# Editing an antibody Fv against a molybdopterin synthase subunit

The target is the molybdopterin synthase sulfur carrier subunit from Marichromatium: MIHVRYFASLRERIGHDEEHIELPAGVDTLGALVTHLSARGAPWREALAATPRLMMARNQTLARAETEISDGDEIGLFPPVTGG

The starting binder is an antibody Fv: VH: QVQLVQSGAEVKKPGASVKVSCKASGYSIYGSTISWVRQAPGQGIEWMGWIIEFLNATNYAQKVQGRVTMTTDRSTSTAYMDLRSLRSDDTAVYYCARTSYEDDGDDGELTSMDVWGQGTTVTVSS VL: DVVMTQSPLSLPVTLGQPASISCRSSQSLLDPNGKNWLNWFQQRPGQSPRRLIYKASNRDSGVPDRFSGSGSGTDFTLKISRVEAEDVGFYYCMQELQDPPTFGGGTKVEIK

Predicted starting complex, target first:
């Protein structure tokens, strides 16, 4: 399983702050994870689509859509930080 | 004003492919969801899939999984739906529709399928 | 998949009289924030669909106030307080809480 956390306006739009996910086969990158979450339904799909500069972190390190993920990873999804 | 303008009617034989275009004007398709649905003659509305360009994310209806590809071209603000291995029961009017982002200053509200294209009739016959 | 059941399938109405269309889902359309992800669409003869109501009860800009949506969870209603000639056509509900988005079978409104 992986642990996913949502921050800032993304958390507010989704209505959740975190969850644990058992990933289907073939969901092995951050980009594939985002596609999987978007395929849940309009609440998730539209919340992610409204974050056009979506930021991602794997195990507290900024990461990209191509970054591989595996069991035990902690993933952060959030909008860009202002001022930073 | 926001508009979605689709390509013209197509007549195809079974086994062929069709590619329907959906050009956005008055807004950029970057950062939006484009959904595709179809409506067979005298029937209800069937969802086919959606695409979000900047996420490189798609989801397709199980019935057309493996035969459909949805893409976008950001430079022309155009979405495409390519349906392959056509069968007579693919005869329908195909629509694209967008999700709008309503910016109210703090947190926008997303509303699905608020703008629709005019439809593209695809006829598949021997 | 979430099954959407509309009734009636055909609704002949007299001009100026009210009309009511029912939509039932096979499971609740409430999200954790208490929003119902249920939309209503109108399709006039020969035209593409037009959204009337989003999230069960919110009327789109430019939609006449004779249209209203109500309901929560699994039971939803679209009402037209006084039917006008331009209201002829098909009406569809659609859920989008869960992919795949699914539509009701439609209700044909016609003037008798």
């Amino acid at each position: 399983m992986i642990h996913v956390r949502y921050f800032a306006s993304l958390r507010e739009r989704i209505g959740h702050d975190e969850e644990h996910i058992e990933l289907p086969a073939g969901v092995d990158t951050l980009g594939a994870l985002v596609t999987h979450l978007s395929a849940r339904g309009a609440p998730w799909r539209e919340a992610l689509a409204a974050t056009p500069r979506l930021m991602m972190a794997r195990n507290q390190t900024l990461a990209r859509a191509e970054t591989e993920i595996s069991d035990g990873d902690e993933i952060g999804l959030f909008p860009p930080v202002t001022g930073g | 004003q926001v508009q979605l303008v689709q390509s013209g009617a197509e007549v195809k034989k079974p086994g062929a492919s069709v590619k329907v275009s959906c050009k956005a004007s008055g807004y950029s398709i970057y950062g939006s969801t484009i959904s595709w649905v179809r409506q067979a003659p005298g029937q209800g509305i069937e969802w086919m899939g959606w695409i979000i360009e900047f996420l490189n994310a798609t989801n397709y209806a199980q019935k057309v999984q493996g035969r459909v590809t949805m893409t976008t071209d950001r430079s022309t603000s155009t979405a495409y739906m390519d349906l392959r291995s056509l069968r007579s029961d693919d005869t329908a009017v195909y629509y694209c529709a967008r999700t709008s982002y309503e910016d109210d200053g703090d947190d926008g509200e997303l509303t699905s399928m608020d703008v629709w294209g005019q439809g593209t009739t695809v006829t598949v016959s021997s | 998949d979430v099954v959407m059941t509309q009734s009636p399938l055909s609704l002949p109405v007299t001009l100026g009289q009210p009309a009511s269309i029912s939509c039932r889902s096979s499971q609740s359309l409430l999200d954790p924030n208490g929003k119902n992800w249920l939309n209503w669409f109108q399709q006039r003869p020969g035209q593409s669909p037009r959204r009337l109501i989003y999230k069960a009860s919110n009327r789109d800009s430019g939609v006449p106030d004779r249209f209203s949506g109500s309901g929560s969870g699994t039971d939803f209603t679209l009402k037209i307080s006084r039917v006008e000639a331009e209201d002829v056509g098909f009406y569809y509900c659609m859920q989008e809480l869960q992919d795949p988005p699914t539509f009701g079978g439609g209700t044909k409104v016609e003037i008798k």

The site is largely helical and centres on target residues Val34 to Pro52, with Glu12 to His16 alongside. It mixes small side chains, such as Ala39, Ala42 and Ala49, with the charged Arg40, Arg45 and Glu46.

Binder residues are labelled heavy or light, and numbering is sequential along each chain. All structures are models, and each edit's effect on binding is judged by computation, not measurement. Each round edits the best design so far, the incumbent, and is compared with it.

## Round 1: heavy Leu55Lys

Heavy Leu55, in CDR-H2, rests against target Val34. Replacing it with lysine is predicted to weaken binding, so leucine stays. The lysine finds no stable partner, and neighbouring heavy Phe54 loses contact with target Thr51, although light Asn33 gains a hydrogen bond to the backbone of target Glu12. A charged tip probably suits this nonpolar spot poorly.

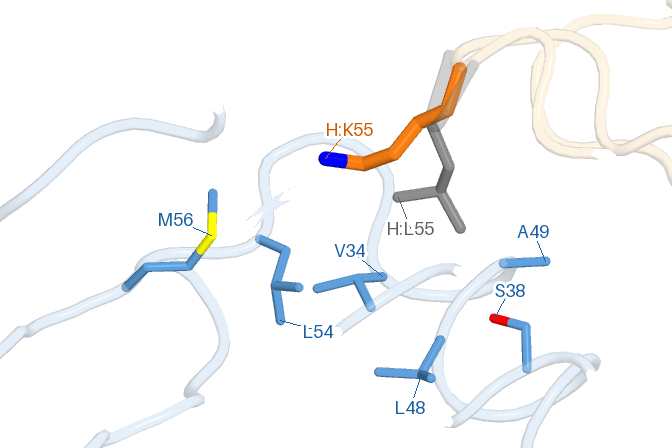
Heavy Leu55Lys near target Val34, Leu48 and Ala49, with the old side chain gray, the new one orange and target residues blue. These views use one predicted model apiece and draw its polar contacts as dashes; the discussion ignores those that don't recur across predictions.

## Round 2: heavy Phe54Tyr

Heavy Phe54 lies against target Ala49, Thr51 and Pro52. With tyrosine, predicted binding is essentially unchanged, and the incumbent stands. The new residue still touches target Pro52 and hydrogen-bonds to the backbone of target Leu48 and Thr51. These bonds may roughly repay the packing it gives up.

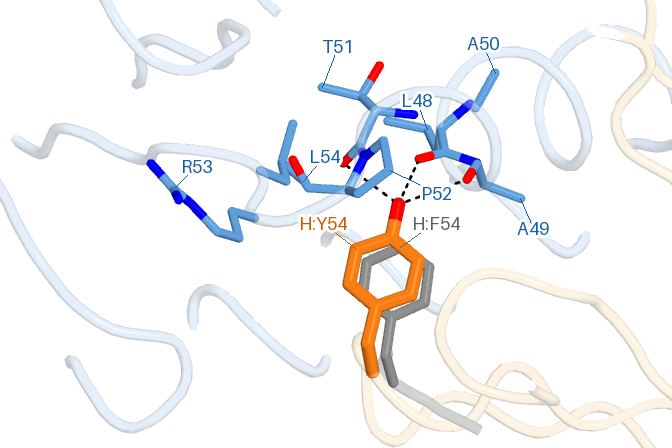
Heavy Phe54Tyr beside target Leu48, Ala49, Thr51 and Pro52.

## Round 3: light Trp37Arg

Light Trp37, in CDR-L1, covers target Ala42 and Pro43. Arginine here is predicted to be strongly deleterious and is discarded. The complex can no longer be modelled reliably, so there are no new contacts to read. One possibility is that a long, positive side chain is hard to accommodate against these nonpolar residues.

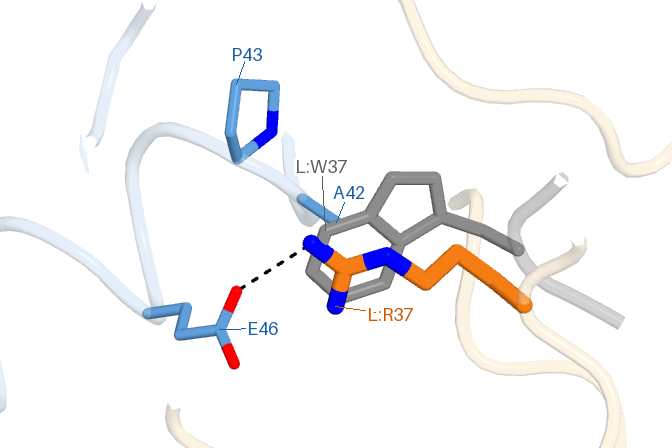
Light Trp37Arg with target Ala42, Pro43 and Glu46.

## Round 4: heavy Ile52Phe

Heavy Ile52 sits against target Arg45 and Ala49. Phenylalanine is predicted to destabilize the complex severely, and isoleucine is retained. The variant has no dependable placement on the target. Its rigid ring may be too large for the space, but no contacts are available to confirm this.

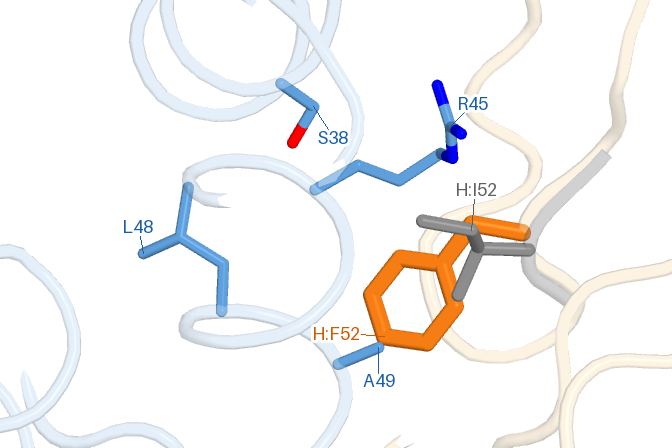
Heavy Ile52Phe among target Ser38, Arg45, Leu48 and Ala49.

## Round 5: heavy Tyr101Trp

In CDR-H3, heavy Tyr101 hydrogen-bonds to target Arg13 and touches target Ala50. The predicted effect of tryptophan is negative, so the edit is dropped. The indole leans on target Arg13 but keeps neither original interaction. Tyrosine's hydroxyl can accept a hydrogen bond from arginine, whereas the indole nitrogen is a donor, which may explain the cost.

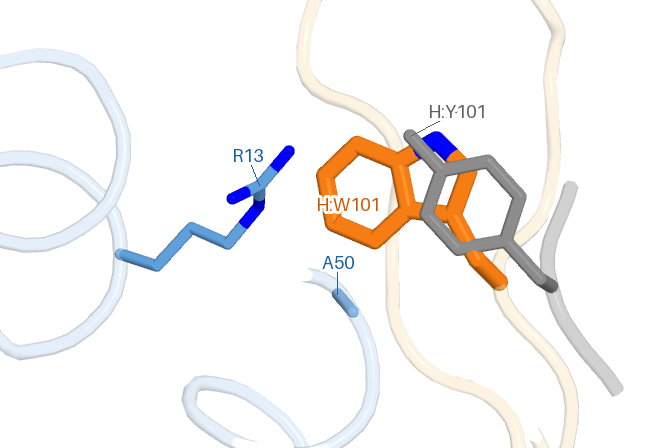
Heavy Tyr101Trp next to target Arg13 and Ala50.

## Round 6: light Glu96Asp

Light Glu96, in CDR-L3, touches target Ala42, and their backbones share a hydrogen bond. Shortening it to aspartate is predicted to strengthen binding, and this design becomes the incumbent.

Both local interactions persist. Elsewhere, heavy Leu110 exchanges target Ala50 for target Arg13 and Ala47, while light Asp99 loses contact with target Gly41. The shorter acid may let the nearby loops settle differently, though its own contacts do not explain the gain.

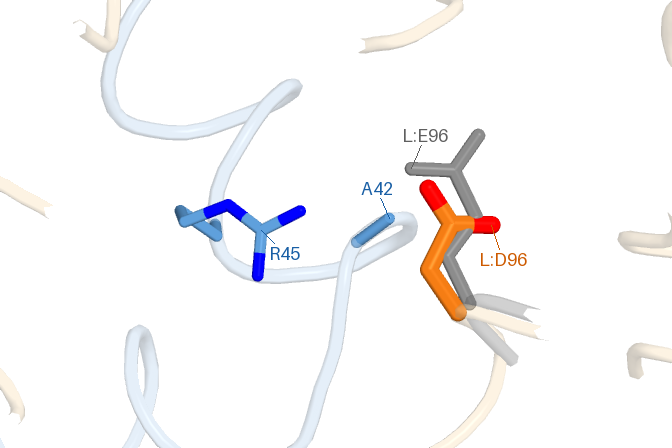
Light Glu96Asp with target Ala42 and Arg45.

## Round 7: light Trp37Phe

Light Trp37, still against target Ala42 and Pro43, now becomes phenylalanine. Predicted binding is sharply reduced, and tryptophan stays. The smaller ring touches the same pair, but heavy Thr33 loses a hydrogen bond to target Glu46, and heavy Leu110 leaves target Arg13 and Ala47. The cost may therefore arise across the interface, even with the local contacts intact.

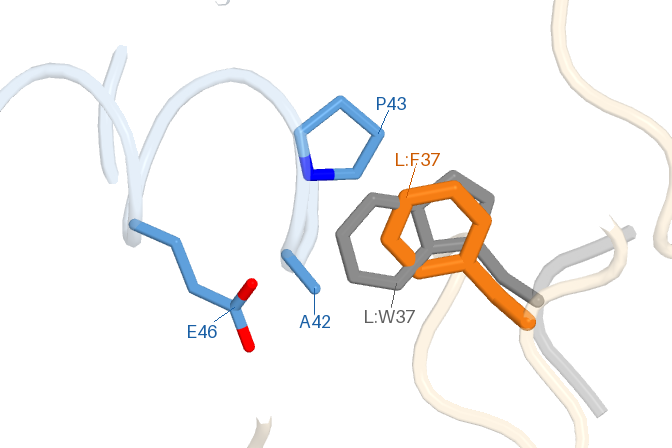
Light Trp37Phe beside target Ala42, Pro43 and Glu46.

## Round 8: heavy Phe54Lys

Lysine replaces the heavy Phe54 ring that contacts target Ala49, Thr51 and Pro52. The edit is predicted to be beneficial and joins light Asp96 in the incumbent.

The lysine hydrogen-bonds to the backbone of target Ala49 and Thr51. Heavy Leu55 also reaches target Ala49, light Pro32 meets target Gly15, and light Asn33 bonds to the backbone of target Glu12, while heavy Tyr30 leaves target Pro52. A helix ends here, and its exposed carbonyls plausibly suit a flexible, positive donor. Tyrosine also bonded to the backbone without a gain, so charge or geometry may make the difference.

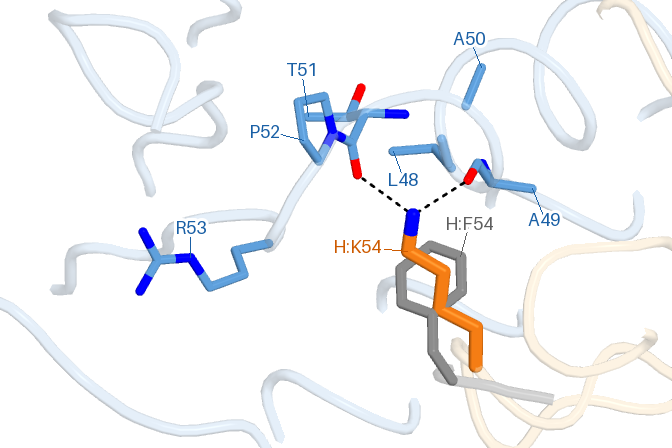
Heavy Phe54Lys alongside target Ala49, Thr51 and Pro52.

## Round 9: light Trp37Thr

This edit puts threonine where light Trp37 meets target Ala42 and Pro43. It is predicted to be neutral and is not carried forward. Threonine touches only target Pro43. Among other shifts, heavy Thr33 gains a hydrogen bond and packing with target Arg45, while light Asp99 loses its salt bridge to that arginine.

These changes may cancel out. Size and aromaticity alone cannot explain why threonine is tolerated when phenylalanine was not, and the incumbent also differs between those rounds.

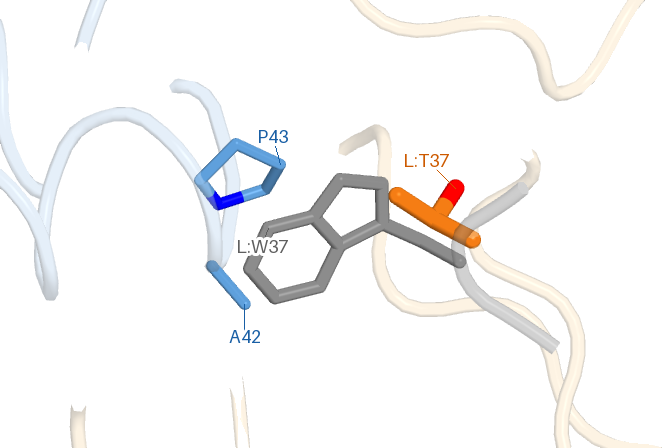
Light Trp37Thr near target Ala42 and Pro43.

## Round 10: heavy Tyr101Trp

In the present incumbent, heavy Tyr101 touches only target Ala50. Tryptophan leaves predicted binding about the same, so tyrosine remains. The indole keeps that contact and adds one with target Arg13. Unlike in round 5, there is no hydrogen bond to lose, which probably explains why the same edit fares differently.

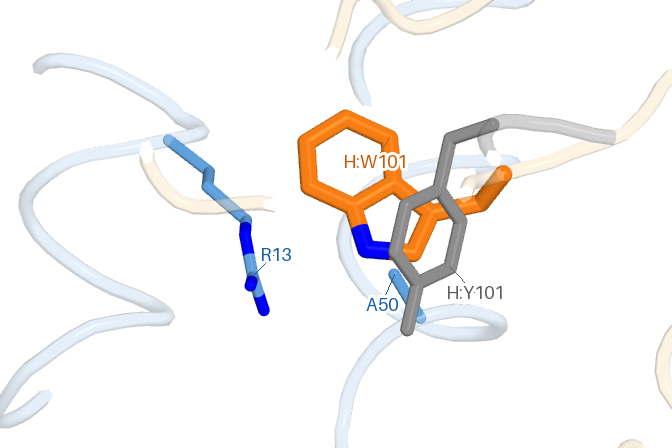
Heavy Tyr101Trp with target Arg13 and Ala50.

## Round 11: light Pro32Phe

Light Pro32 lies against target Gly15 and His16. Phenylalanine is predicted to be neutral, and the incumbent is kept. The ring preserves both contacts and also reaches target Trp44. That extra packing may be offset by the loss of proline's rigidity.

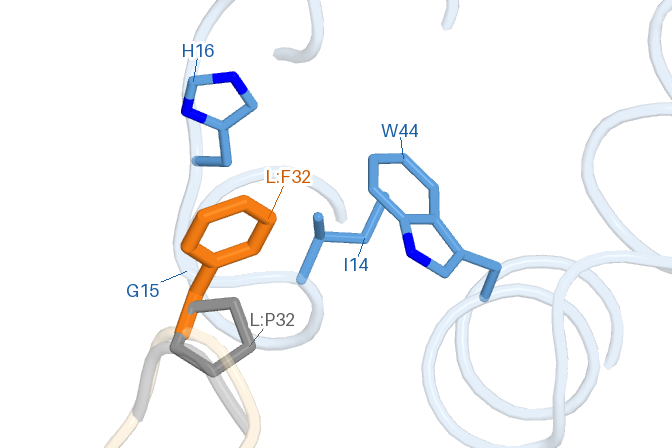
Light Pro32Phe near target Gly15, His16 and Trp44.

## Round 12: heavy Trp50Asp

Heavy Trp50, in CDR-H2, spans target Ser38, Ala39 and Arg45. Aspartate is predicted to weaken binding greatly and is rejected. No trustworthy arrangement of the complex emerges. Although an acid could in principle pair with target Arg45, it probably cannot replace the broad packing surface of the indole.

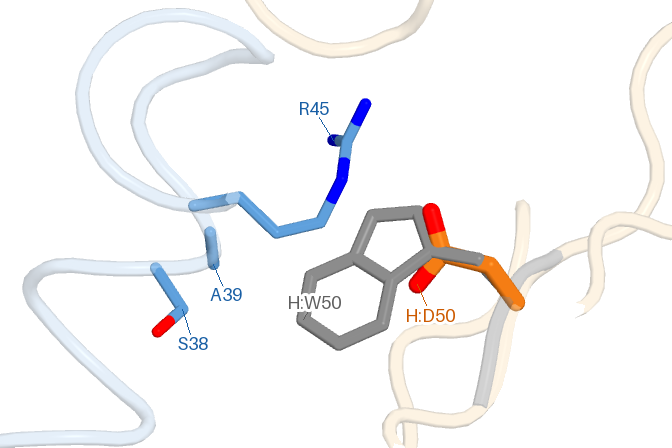
Heavy Trp50Asp, overlaid on the earlier design's pose, with target Ser38, Ala39 and Arg45.

## Round 13: light Asp99His

Light Asp99 contacts target Ala39, Arg40 and Gly41, shares a backbone hydrogen bond with target Arg40, and forms a salt bridge with target Arg45. The predicted effect of histidine is strongly negative, so aspartate stays. The variant's position on the target is too uncertain to interpret. Lost charge may contribute, but round 9 gave up the salt bridge at no net cost, so the ring's bulk may matter too.

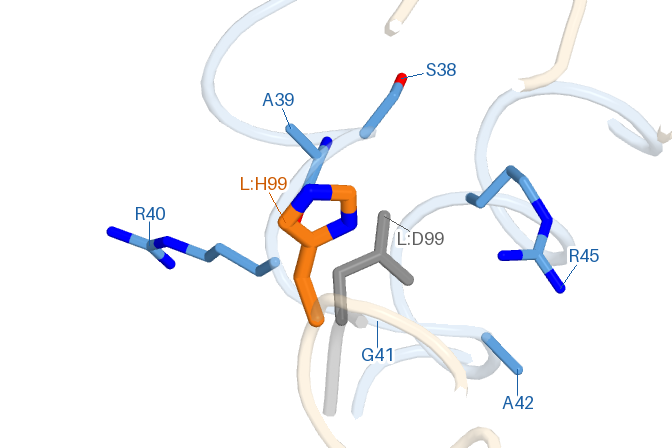
Light Asp99His among target Ala39, Arg40, Gly41 and Arg45.

## Round 14: heavy Asp114Ala

Heavy Asp114, in CDR-H3, makes no lasting contact with the target. Alanine is predicted to stabilize the complex and enters the incumbent.

It has no stable target partner either. However, heavy Thr33 now meets target Arg45, and heavy Leu110 trades target Ala47 for target Ala49 and Ala50. Heavy Ile52 loses target Arg45, and heavy Tyr101 loses target Ala50. The benefit appears indirect, perhaps through a change in how the loop sits.

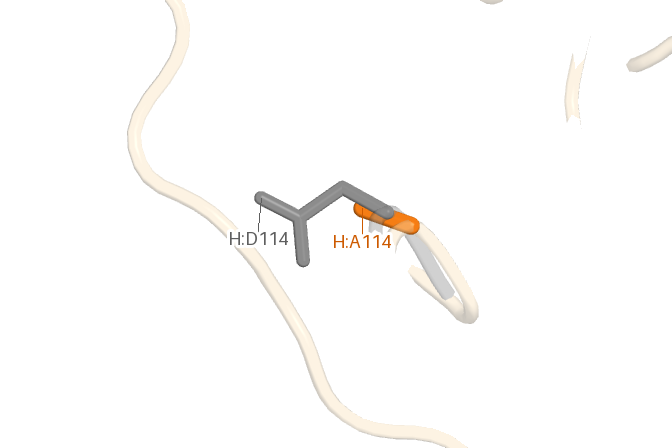
Heavy Asp114Ala, with no target residue near enough to draw.

## Round 15: light Gln98Thr

Light Gln98 only grazes target Arg40 and Gly41. With threonine, predicted binding is effectively unchanged, and the edit is not kept. Threonine brushes the same residues, while heavy Lys54 loses a hydrogen bond to the backbone of target Pro52. Such a marginal position probably contributes little with either side chain.

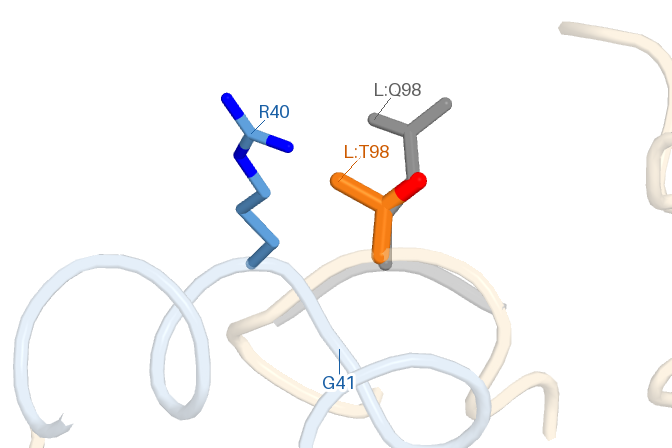
Light Gln98Thr beside target Arg40 and Gly41.

## The resulting design

The best design combines light Glu96Asp, heavy Phe54Lys and heavy Asp114Ala: VH: QVQLVQSGAEVKKPGASVKVSCKASGYSIYGSTISWVRQAPGQGIEWMGWIIEKLNATNYAQKVQGRVTMTTDRSTSTAYMDLRSLRSDDTAVYYCARTSYEDDGDDGELTSMAVWGQGTTVTVSS VL: DVVMTQSPLSLPVTLGQPASISCRSSQSLLDPNGKNWLNWFQQRPGQSPRRLIYKASNRDSGVPDRFSGSGSGTDFTLKISRVEAEDVGFYYCMQDLQDPPTFGGGTKVEIK

Its predicted binding is greatly improved over the start, and its interface is modelled with confidence.

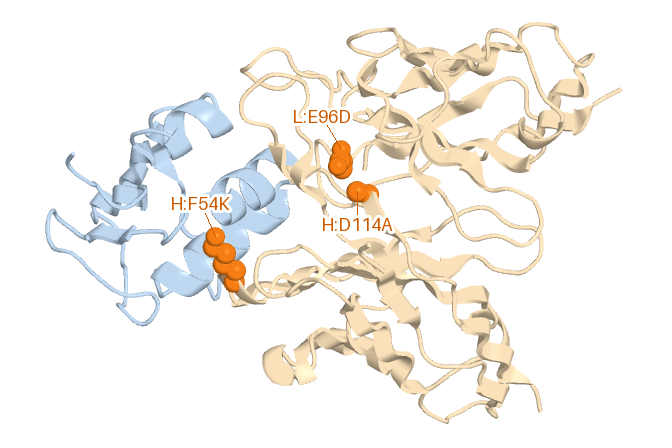
The whole final complex, with the target pale blue, the binder pale orange and the side chains that differ from the start as orange spheres.

## What this target wants from a binder

The predictions favor nonpolar packing along the helical face: heavy Trp50 over target Ser38, Ala39 and Arg45, heavy Ile52 against target Ala49, and heavy Leu55 against target Val34. At the helix end, they favor a flexible, positive donor, heavy Lys54, for the target backbone.

Short acids are preferred in CDR-L3, where light Asp96 meets target Ala42 and light Asp99 pairs with target Arg45. Light Trp37 covers target Ala42 and Pro43, with threonine the only tolerated replacement among those tried. Away from direct contact, alanine is preferred to aspartate at heavy position 114.

The predictions argue against aspartate at heavy 50, phenylalanine at heavy 52, lysine at heavy 55, histidine at light 99, and arginine or phenylalanine at light 37. They also favor keeping heavy Tyr101 wherever it hydrogen-bonds to target Arg13.